# A nanobody against the chemotaxis response regulator CheY

The target is the response regulator CheY from *Propionispora*.

Target sequence: MPRILIVDDSRLFRDSLKKMIEPRLSSEYAEAANGIEALEKHRSFQPDIIFTGIVMPPPDGIALLKIISEIDNKAVLVIISALGSQPAVYKECMTAGAFAVLTKPLKHEMILSVINSIQSELKIGV

Starting nanobody, numbered sequentially along the chain: QVQLQESGGGLVQAGGSLRLSCAASGSIFFIEGMGWYRQAPGKQREFVAISLFRAKDYAGSVKGRFTISRDNAKNTVYLQMNSLEPEDTAVYYCNVEVYDGSYWGQGTQVTVSA

Co-folded model of the target and the binder:
Amino acid sequence: MPRILIVDDSRLFRDSLKKMIEPRLSSEYAEAANGIEALEKHRSFQPDIIFTGIVMPPPDGIALLKIISEIDNKAVLVIISALGSQPAVYKECMTAGAFAVLTKPLKHEMILSVINSIQSELKIGV
Amino acid sequence: QVQLQESGGGLVQAGGSLRLSCAASGSIFFIEGMGWYRQAPGKQREFVAISLFRAKDYAGSVKGRFTISRDNAKNTVYLQMNSLEPEDTAVYYCNVEVYDGSYWGQGTQVTVSA
């Protein structure tokens, strides 16, 4: 079963995202409310897929993306951006190697397309 | 506002190929996704393919025959359609997802003769 880490300061958002993923992909989950917890969970949980928001106390989601990308070449990182984020934020996500950047409020179809791509490309969820 | 210009449709024999293009212009800061939908006569519009940065997804009926690609510098998405079948006959619509909405092109006709 794939291991999914969800990083966001809102428990309600994390629960909502799990409910969007669960029908499509049977997974194990870990959660983090901030970047420090996310780094601890990356080490202890060894996630295959990481969904992370951007705005949080340091390390923020961009810093988290950069740190994890340097030390883990297998984890798939999906960034969840707030509506109206500055263009420089999106460009930095792209440069740092995010698999996808999705915007809040999340569209069910966009999440499904990301999951389908992950399953097809990485053979995750066997 | 975002404006979309599709091109590349036409008439082709079964087994043939076509390449669709769609260029996005206007007030664009970030394009979350660029993709294609199609609508055959008397049917509902259906998903064909989408590109989300590195992520790509396809409808099952076109997987392996169609390839989506994207040029972010030009805000342009392409759909390479190979091994075309009469059932692929439809109007193909470009779709662009940006942070402030979903935008649609006028459509381009693809007709595949037996």

All structures and binding effects described here come from computational prediction, not from experiment.

## The CDR loops around the target's strand

The first variant changes binder arginine 54 to phenylalanine. In the starting design, which is the initial baseline, this CDR2 arginine lies against target Gly97 and Phe99 and hydrogen-bonds to the backbone of both. Once phenylalanine is in the sequence, predicted affinity is far lower. No reliable complex emerges, perhaps because an aromatic ring cannot supply arginine's side-chain hydrogen bonds.

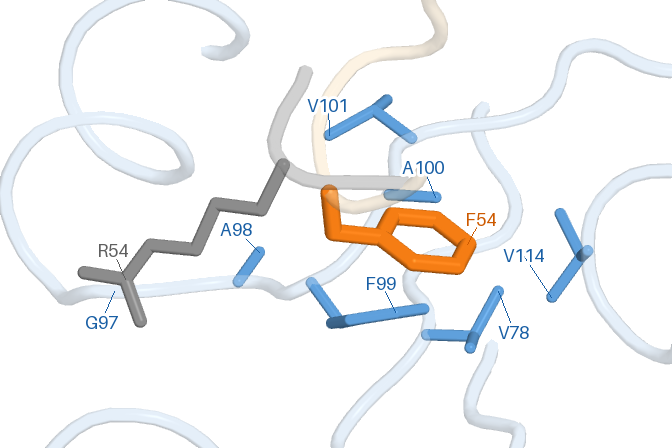
Arginine 54 to phenylalanine near Gly97 and Phe99, with the old side chain gray, the new one orange and target residues blue. Here and below, any dashes link polar atoms that lie close in one sampled model; the discussion ignores those that don't recur across predictions.

The next variant combines phenylalanine 30 to tyrosine with alanine 55 to proline. Binder Phe30, in CDR1, rests on target Tyr90, Val101 and Thr103, while Ala55 pairs its backbone with target Phe99. With both mutations present, modelled binding appears greatly diminished, and the binder's placement is uncertain. Proline lacks an amide hydrogen and could disturb the pairing, although the tyrosine may also contribute.

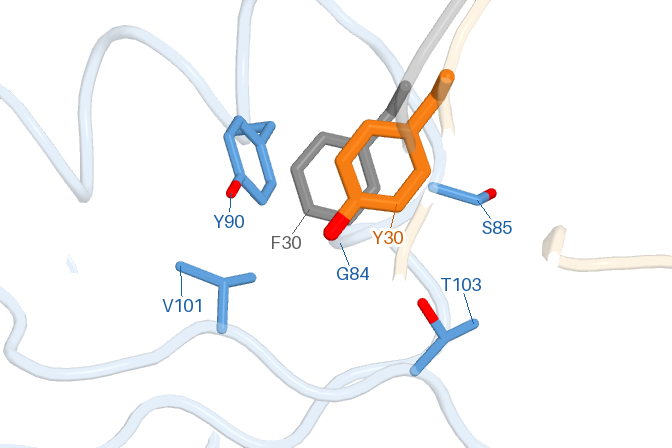
Phenylalanine 30 to tyrosine, with target Tyr90, Val101 and Thr103.

Leucine 52 to methionine is paired with glutamate 97 to leucine. Binder Leu52 only grazes the target around Ala100 and Met110. Glu97, in CDR3, forms a salt bridge with target Lys107 and touches Met110. The predicted effect on binding, judged against the baseline, is a large reduction. With no dependable structure, the effects of a flexible methionine and a removed charge cannot be separated.

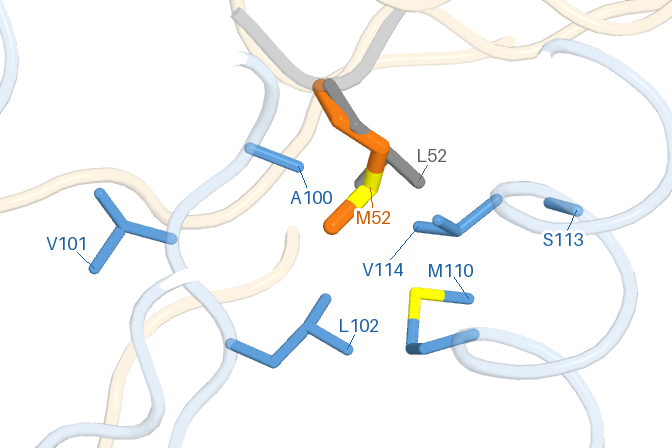
Leucine 52 to methionine, with target Ala100, Leu102, Met110 and Val114.

Phenylalanine 53 to tyrosine and tyrosine 99 to tryptophan each enlarge an aromatic side chain. Binder Phe53 sits against target Met94, Ala100 and Val101, and binder Tyr99 against target Leu83, Gly84 and Thr103. Set against the baseline, this variant is a far weaker predicted binder. It finds no convincing position on the target, possibly through crowding at either site.

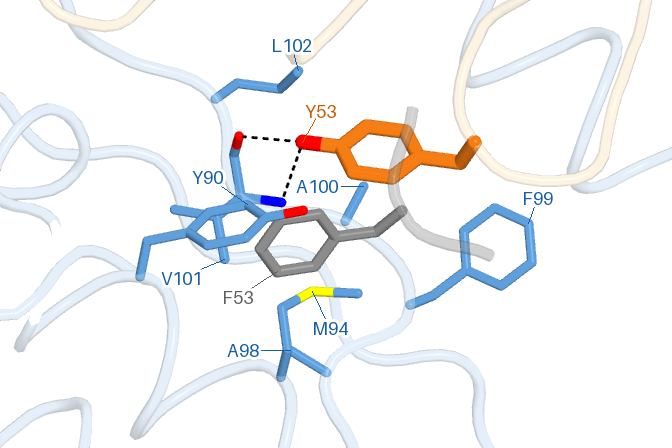
Phenylalanine 53 to tyrosine, with target Tyr90, Met94, Ala100 and Val101.

Phenylalanine 53 to tyrosine is then tried alone, adding just a hydroxyl to the ring beside target Met94 and Val101. Binding drops sharply in the model, again without a trustworthy complex. This mutation is therefore enough for a large loss without the tryptophan, which suggests little room beyond the tip of the ring.

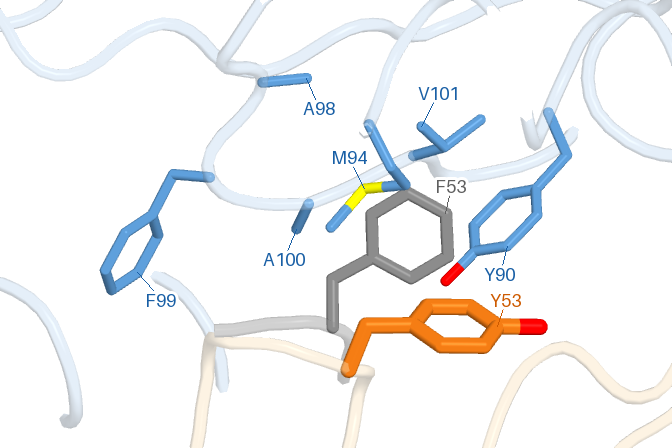
Phenylalanine 53 to tyrosine, with target Met94, Ala98, Ala100 and Val101.

## CDR2 and its neighboring loops

Phenylalanine 30 to tyrosine returns, now with aspartate 57 to arginine. Binder Phe30 contacts the patch around target Tyr90, and Asp57 hydrogen-bonds to Ser113 and Asn116 on the target's C-terminal helix. Once both mutations are in place, expected affinity is much lower, and no binding mode stands out. Arginine replaces a short hydrogen-bond acceptor with a long donor of opposite charge, a plausible cause, but the tyrosine is again a suspect.

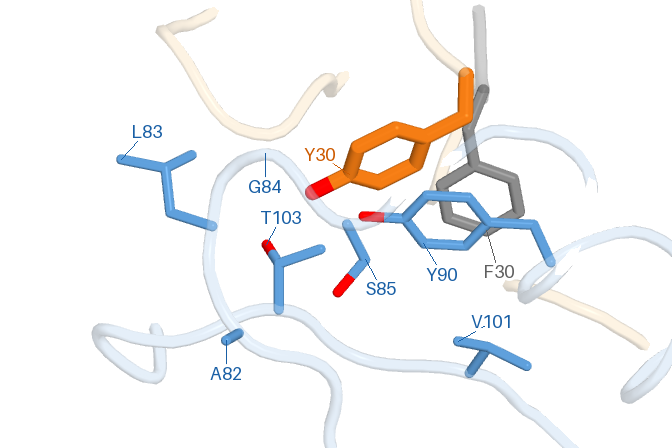
Phenylalanine 30 to tyrosine, with target Gly84, Ser85, Tyr90 and Thr103.

Lysine 56 to proline accompanies tyrosine 99 to phenylalanine. The backbone of binder Lys56 hydrogen-bonds to target Ser117, and binder Tyr99 leans on target Leu83, Gly84 and Thr103. In the presence of this pair, computed binding appears severely diminished, and the complex is poorly defined. Proline may distort the CDR2 backbone, though the missing tyrosine hydroxyl could also matter.

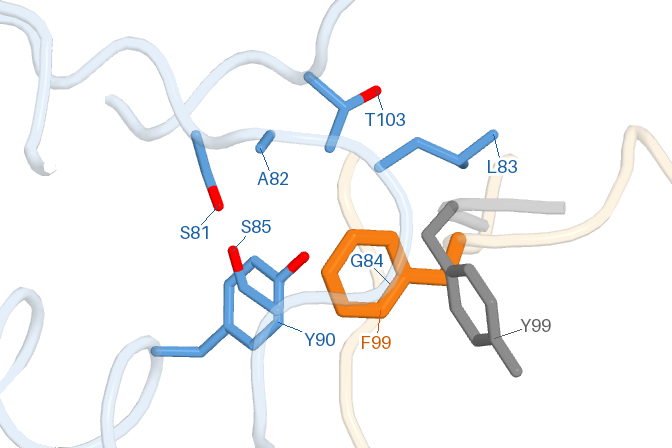
Tyrosine 99 to phenylalanine, with target Leu83, Gly84 and Thr103.

Arginine 54 to lysine keeps the positive charge at the binder position facing target Gly97 and Phe99. The modelled effect on binding is a steep reduction from the baseline, with no credible docking. Since neither lysine nor phenylalanine substitutes, the site probably relies on arginine's combination of reach, a flat guanidinium group and hydrogen-bond donors.

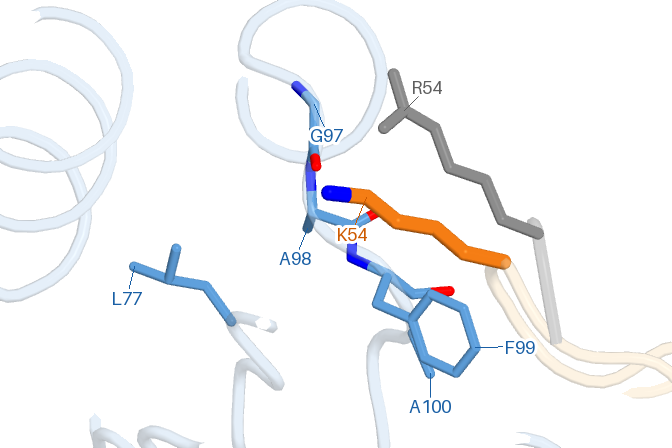
Arginine 54 to lysine, with target Gly97, Ala98 and Phe99.

Another variant joins phenylalanine 53 to isoleucine with aspartate 57 to isoleucine. Binder Phe53 contacts target Met94, Ala100 and Val101, while Asp57 bonds to target Ser113 and Asn116. The variant is predicted to be a much weaker binder than the baseline, and its orientation is unresolved. Isoleucine's side chain cannot hydrogen-bond at position 57, and its branching may fit poorly at 53.

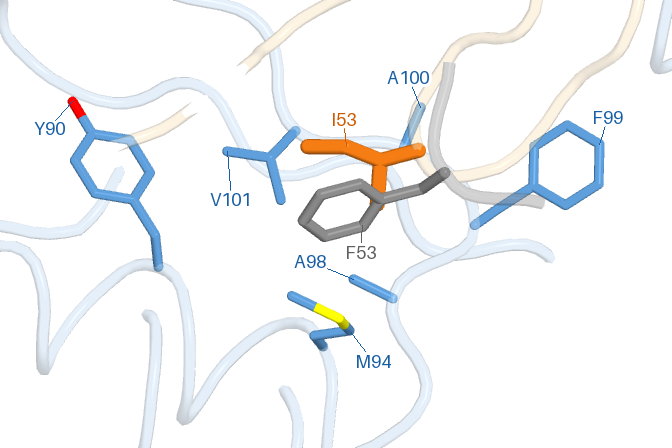
Phenylalanine 53 to isoleucine, with target Met94, Ala100 and Val101.

Alanine 55 to leucine enlarges the binder residue that meets target Phe99 through both backbone and packing contacts. Binding falls steeply, according to the model, which gives no firm placement. A likely explanation is that the closely paired chains leave space for little more than a methyl group.

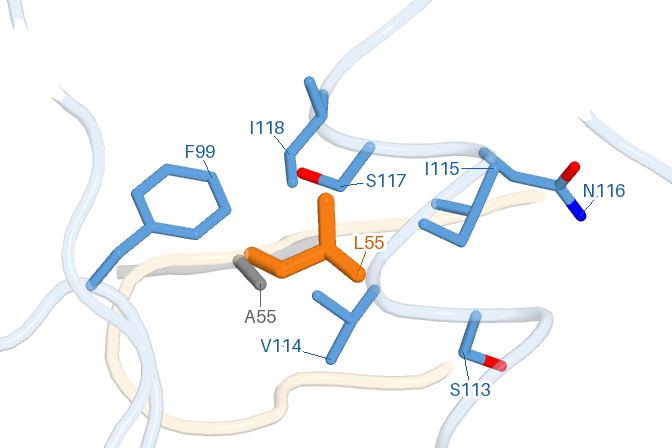
Alanine 55 to leucine, with target Phe99, Val114 and Ser117.

## CDR1 and the surface around target Tyr90

Phenylalanine 29 to leucine comes with aspartate 57 to glycine. Binder Phe29 touches target Pro87, and Asp57 engages target Ser113 and Asn116. With these mutations in the sequence, computed affinity is far lower, and no well-supported complex forms. Glycine removes the aspartate's bonding group and may loosen the loop. However, every substitution of Asp57 has had a companion mutation, so its importance remains an inference.

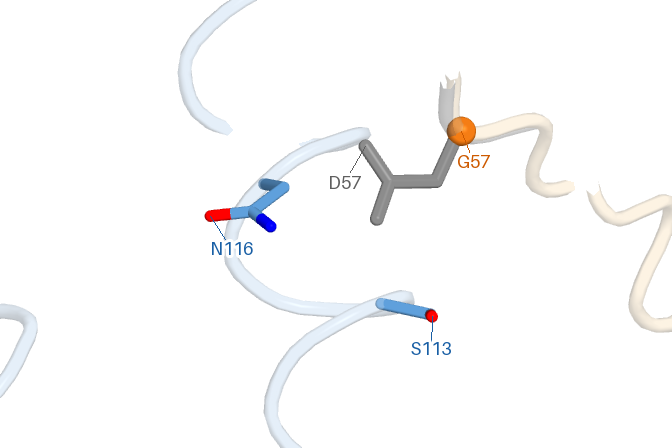
Aspartate 57 to glycine, with target Ser113 and Asn116.

Phenylalanine 53 to asparagine puts a small polar group in place of the binder ring against target Met94, Ala100 and Val101. In the presence of asparagine, predicted binding appears enhanced, and this variant becomes the baseline.

Asn53 keeps the Met94 contact and hydrogen-bonds to the backbone of target Ala98. Elsewhere, binder Phe30 gains contact with target Met94, and binder Leu52 with target Leu102. A compact amide can probably satisfy exposed backbone while letting its neighbors settle closer. Tyrosine would be too bulky for this role, and isoleucine lacks the polar group.

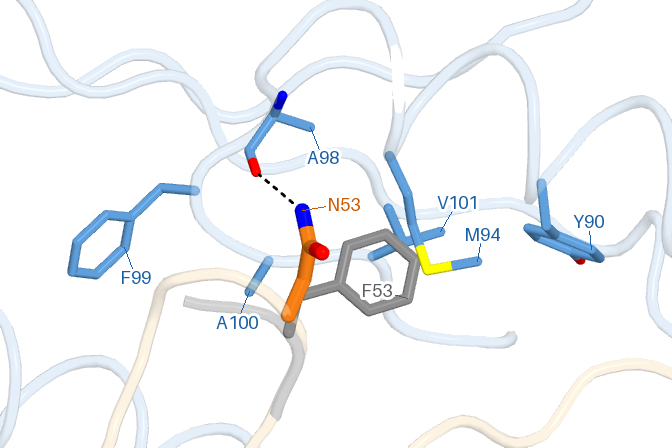
Phenylalanine 53 to asparagine, with target Met94, Ala98 and Val101.

On this baseline, phenylalanine 30 to isoleucine alters a binder residue that now spans target Tyr90, Met94, Val101 and Thr103. The computed effect on binding is a large reduction. Ile30 reaches only Pro87 and Tyr90. Binder Glu32 and Leu52 also lose contact with target Leu102, and Leu52 takes over from binder Ile50 at target Met110. The flat phenyl ring seems to fill this patch in a way that also seats the surrounding residues.

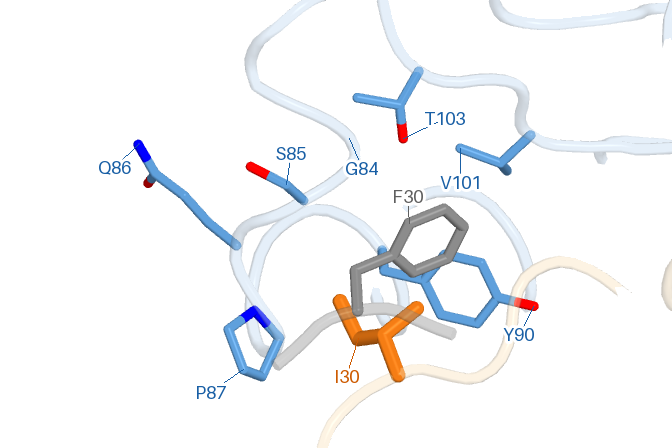
Phenylalanine 30 to isoleucine, with target Pro87, Tyr90, Val101 and Thr103.

Phenylalanine 29 to arginine changes a binder residue that only brushes target Gly84, Ser85 and Pro87 in the current baseline. The arginine variant is expected to be a far weaker binder, and it has no reliable bound structure. Such light contacts do not explain the loss; Phe29 may instead help shape CDR1.

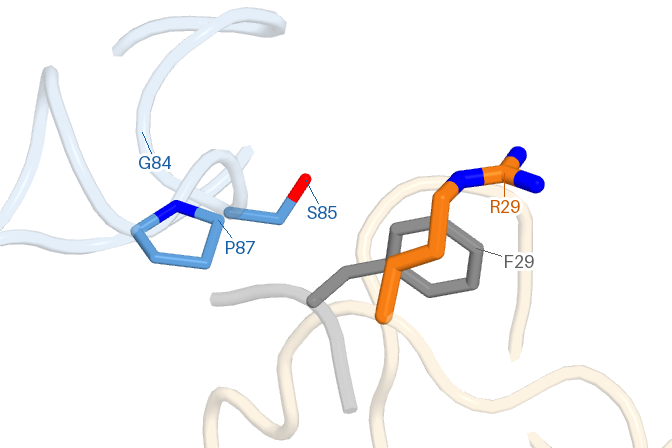
Phenylalanine 29 to arginine, with target Gly84, Ser85 and Pro87.

## The face toward the target's C-terminal helix

Glutamate 32 to serine is tried with leucine 52 to tyrosine. Both binder residues touch target Leu102. Glu32 also hydrogen-bonds to the side chain and backbone of target Thr103 and forms a salt bridge with Lys107. Modelled binding drops heavily, leaving the arrangement of the two chains uncertain. Serine is probably too short to maintain that polar network, and tyrosine may be too large for position 52.

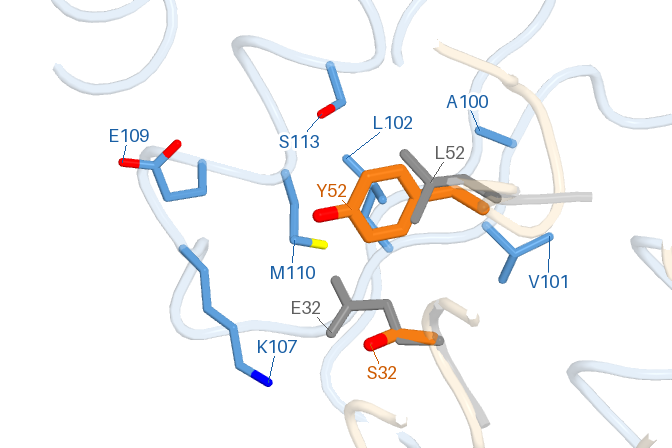
Glutamate 32 to serine and leucine 52 to tyrosine, with target Leu102, Lys107 and Met110.

Leucine 52 to isoleucine is combined with glutamate 97 to tyrosine. Binder Leu52 rests on target Leu102, while Glu97 pairs with target Lys107 and touches Met110. Once both mutations are in the sequence, predicted affinity is higher, and both pass into the baseline alongside Asn53.

Ile52 lies against target Met110 and Val114, and Tyr97 against target Glu109 and Met110. Binder Asn53 gains packing and a hydrogen bond with target Tyr90. Binder Phe30 trades target Met94 and Val101 for Ser85, and binder Ile50 loses Met110. Better coverage of the helix's hydrophobic face may outweigh the lost salt bridge, especially as binder Glu32 still pairs with Lys107. Neither mutation can be credited alone. The result also suggests that losing the charge at 97 does not fully explain the earlier methionine and leucine variant.

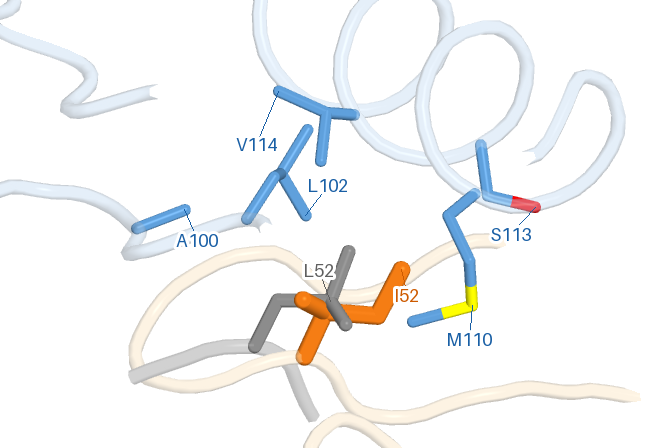
Leucine 52 to isoleucine, with target Leu102, Met110 and Val114.

Alanine 55 to valine adds a branch to the binder residue now nestled against target Phe99 and Val114. With valine present, modelled binding appears greatly diminished. Val55 keeps both contacts and adds target Ser117, but binder Phe30, Ile52 and Asn53 lose target Thr103, Val114 and Met94, respectively. The extra bulk seems to wedge the surfaces apart, in keeping with the leucine result here. A local contact can thus be gained at the expense of the wider interface.

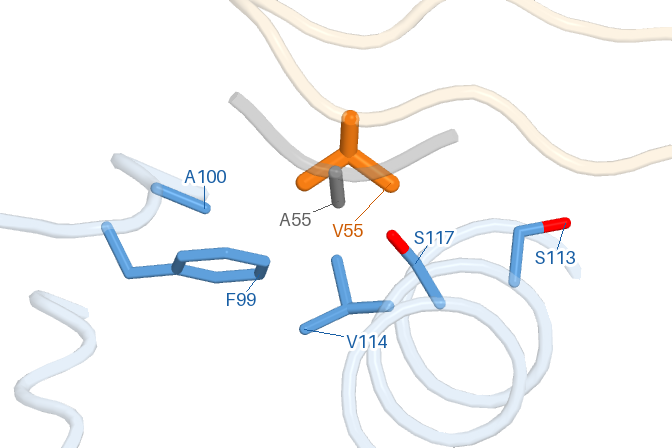
Alanine 55 to valine, with target Phe99, Val114 and Ser117.

Isoleucine 50 to tyrosine is paired with isoleucine 52 to leucine, a reversion. Binder Ile50 skims target Met110 and Ser113, whereas Ile52 sits against Met110 and Val114. The predicted effect on binding, relative to the baseline, is a large reduction, with no dependable complex. Earlier baselines accommodated Leu52, so crowding by Tyr50 is plausible, but leucine may also work less well alongside Tyr97.

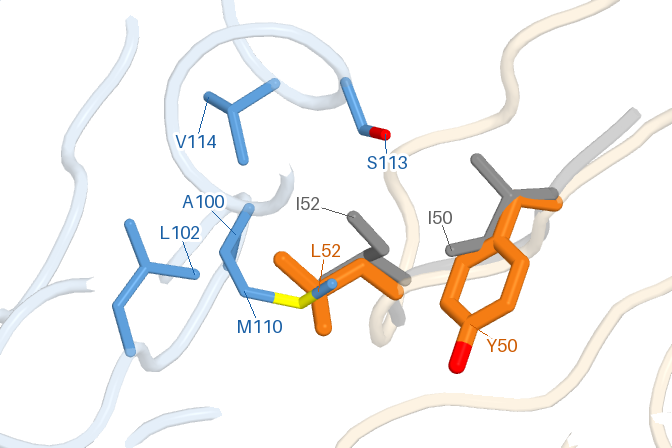
Isoleucine 50 to tyrosine and isoleucine 52 to leucine, with target Met110, Ser113 and Val114.

## What the target wants from a binder

The best design carries leucine 52 to isoleucine, phenylalanine 53 to asparagine and glutamate 97 to tyrosine. It is predicted to bind far better than the starting nanobody, although confidence in its interface is only moderate.

Final sequence: QVQLQESGGGLVQAGGSLRLSCAASGSIFFIEGMGWYRQAPGKQREFVAISINRAKDYAGSVKGRFTISRDNAKNTVYLQMNSLEPEDTAVYYCNVYVYDGSYWGQGTQVTVSA

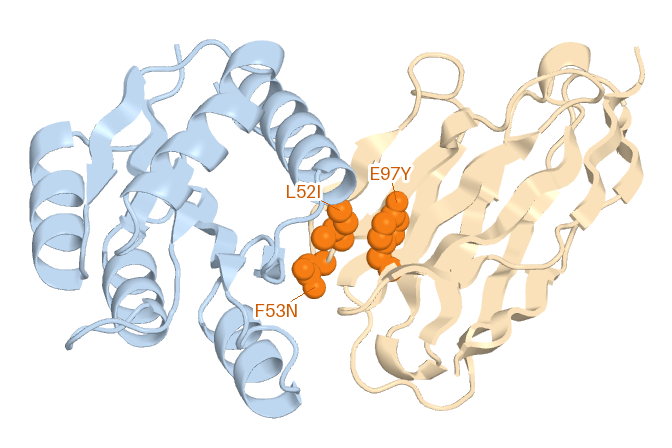
The final complex, with the target pale blue, the binder pale orange and side chains that differ from the start as orange spheres.

The predictions favor a closely fitted CDR2 along target residues 99 to 102. Binder position 53 prefers a small amide, which in this design hydrogen-bonds to target Tyr90 and the Val101 backbone. Position 54 favors arginine, lying against target Met94 and pairing backbones with Phe99. Position 55 favors the small alanine, beside target Phe99 and Val114.

On the target's C-terminal helix, the models favor binder Ile52 and Tyr97 together over the hydrophobic surface at Met110. Farther along, the contacts are polar: binder Asp57 with target Ser113 and Asn116, the Lys56 backbone with Ser117, and framework Lys63 with Ser120. In CDR1, the predictions support phenylalanine at 30 against target Tyr90 and Thr103, and they support keeping Phe29. Binder Glu32 supplies an acidic partner for target Thr103 and Lys107, though it is never varied alone.

The clearest things to avoid are tyrosine at binder position 53, larger side chains at 55, phenylalanine or lysine at 54, isoleucine at 30 and arginine at 29. Prolines in CDR2, tyrosine at 30, 50 or 52, and replacements of Asp57 or Tyr99 also accompany large predicted losses, but only in paired mutations, so those warnings are less certain.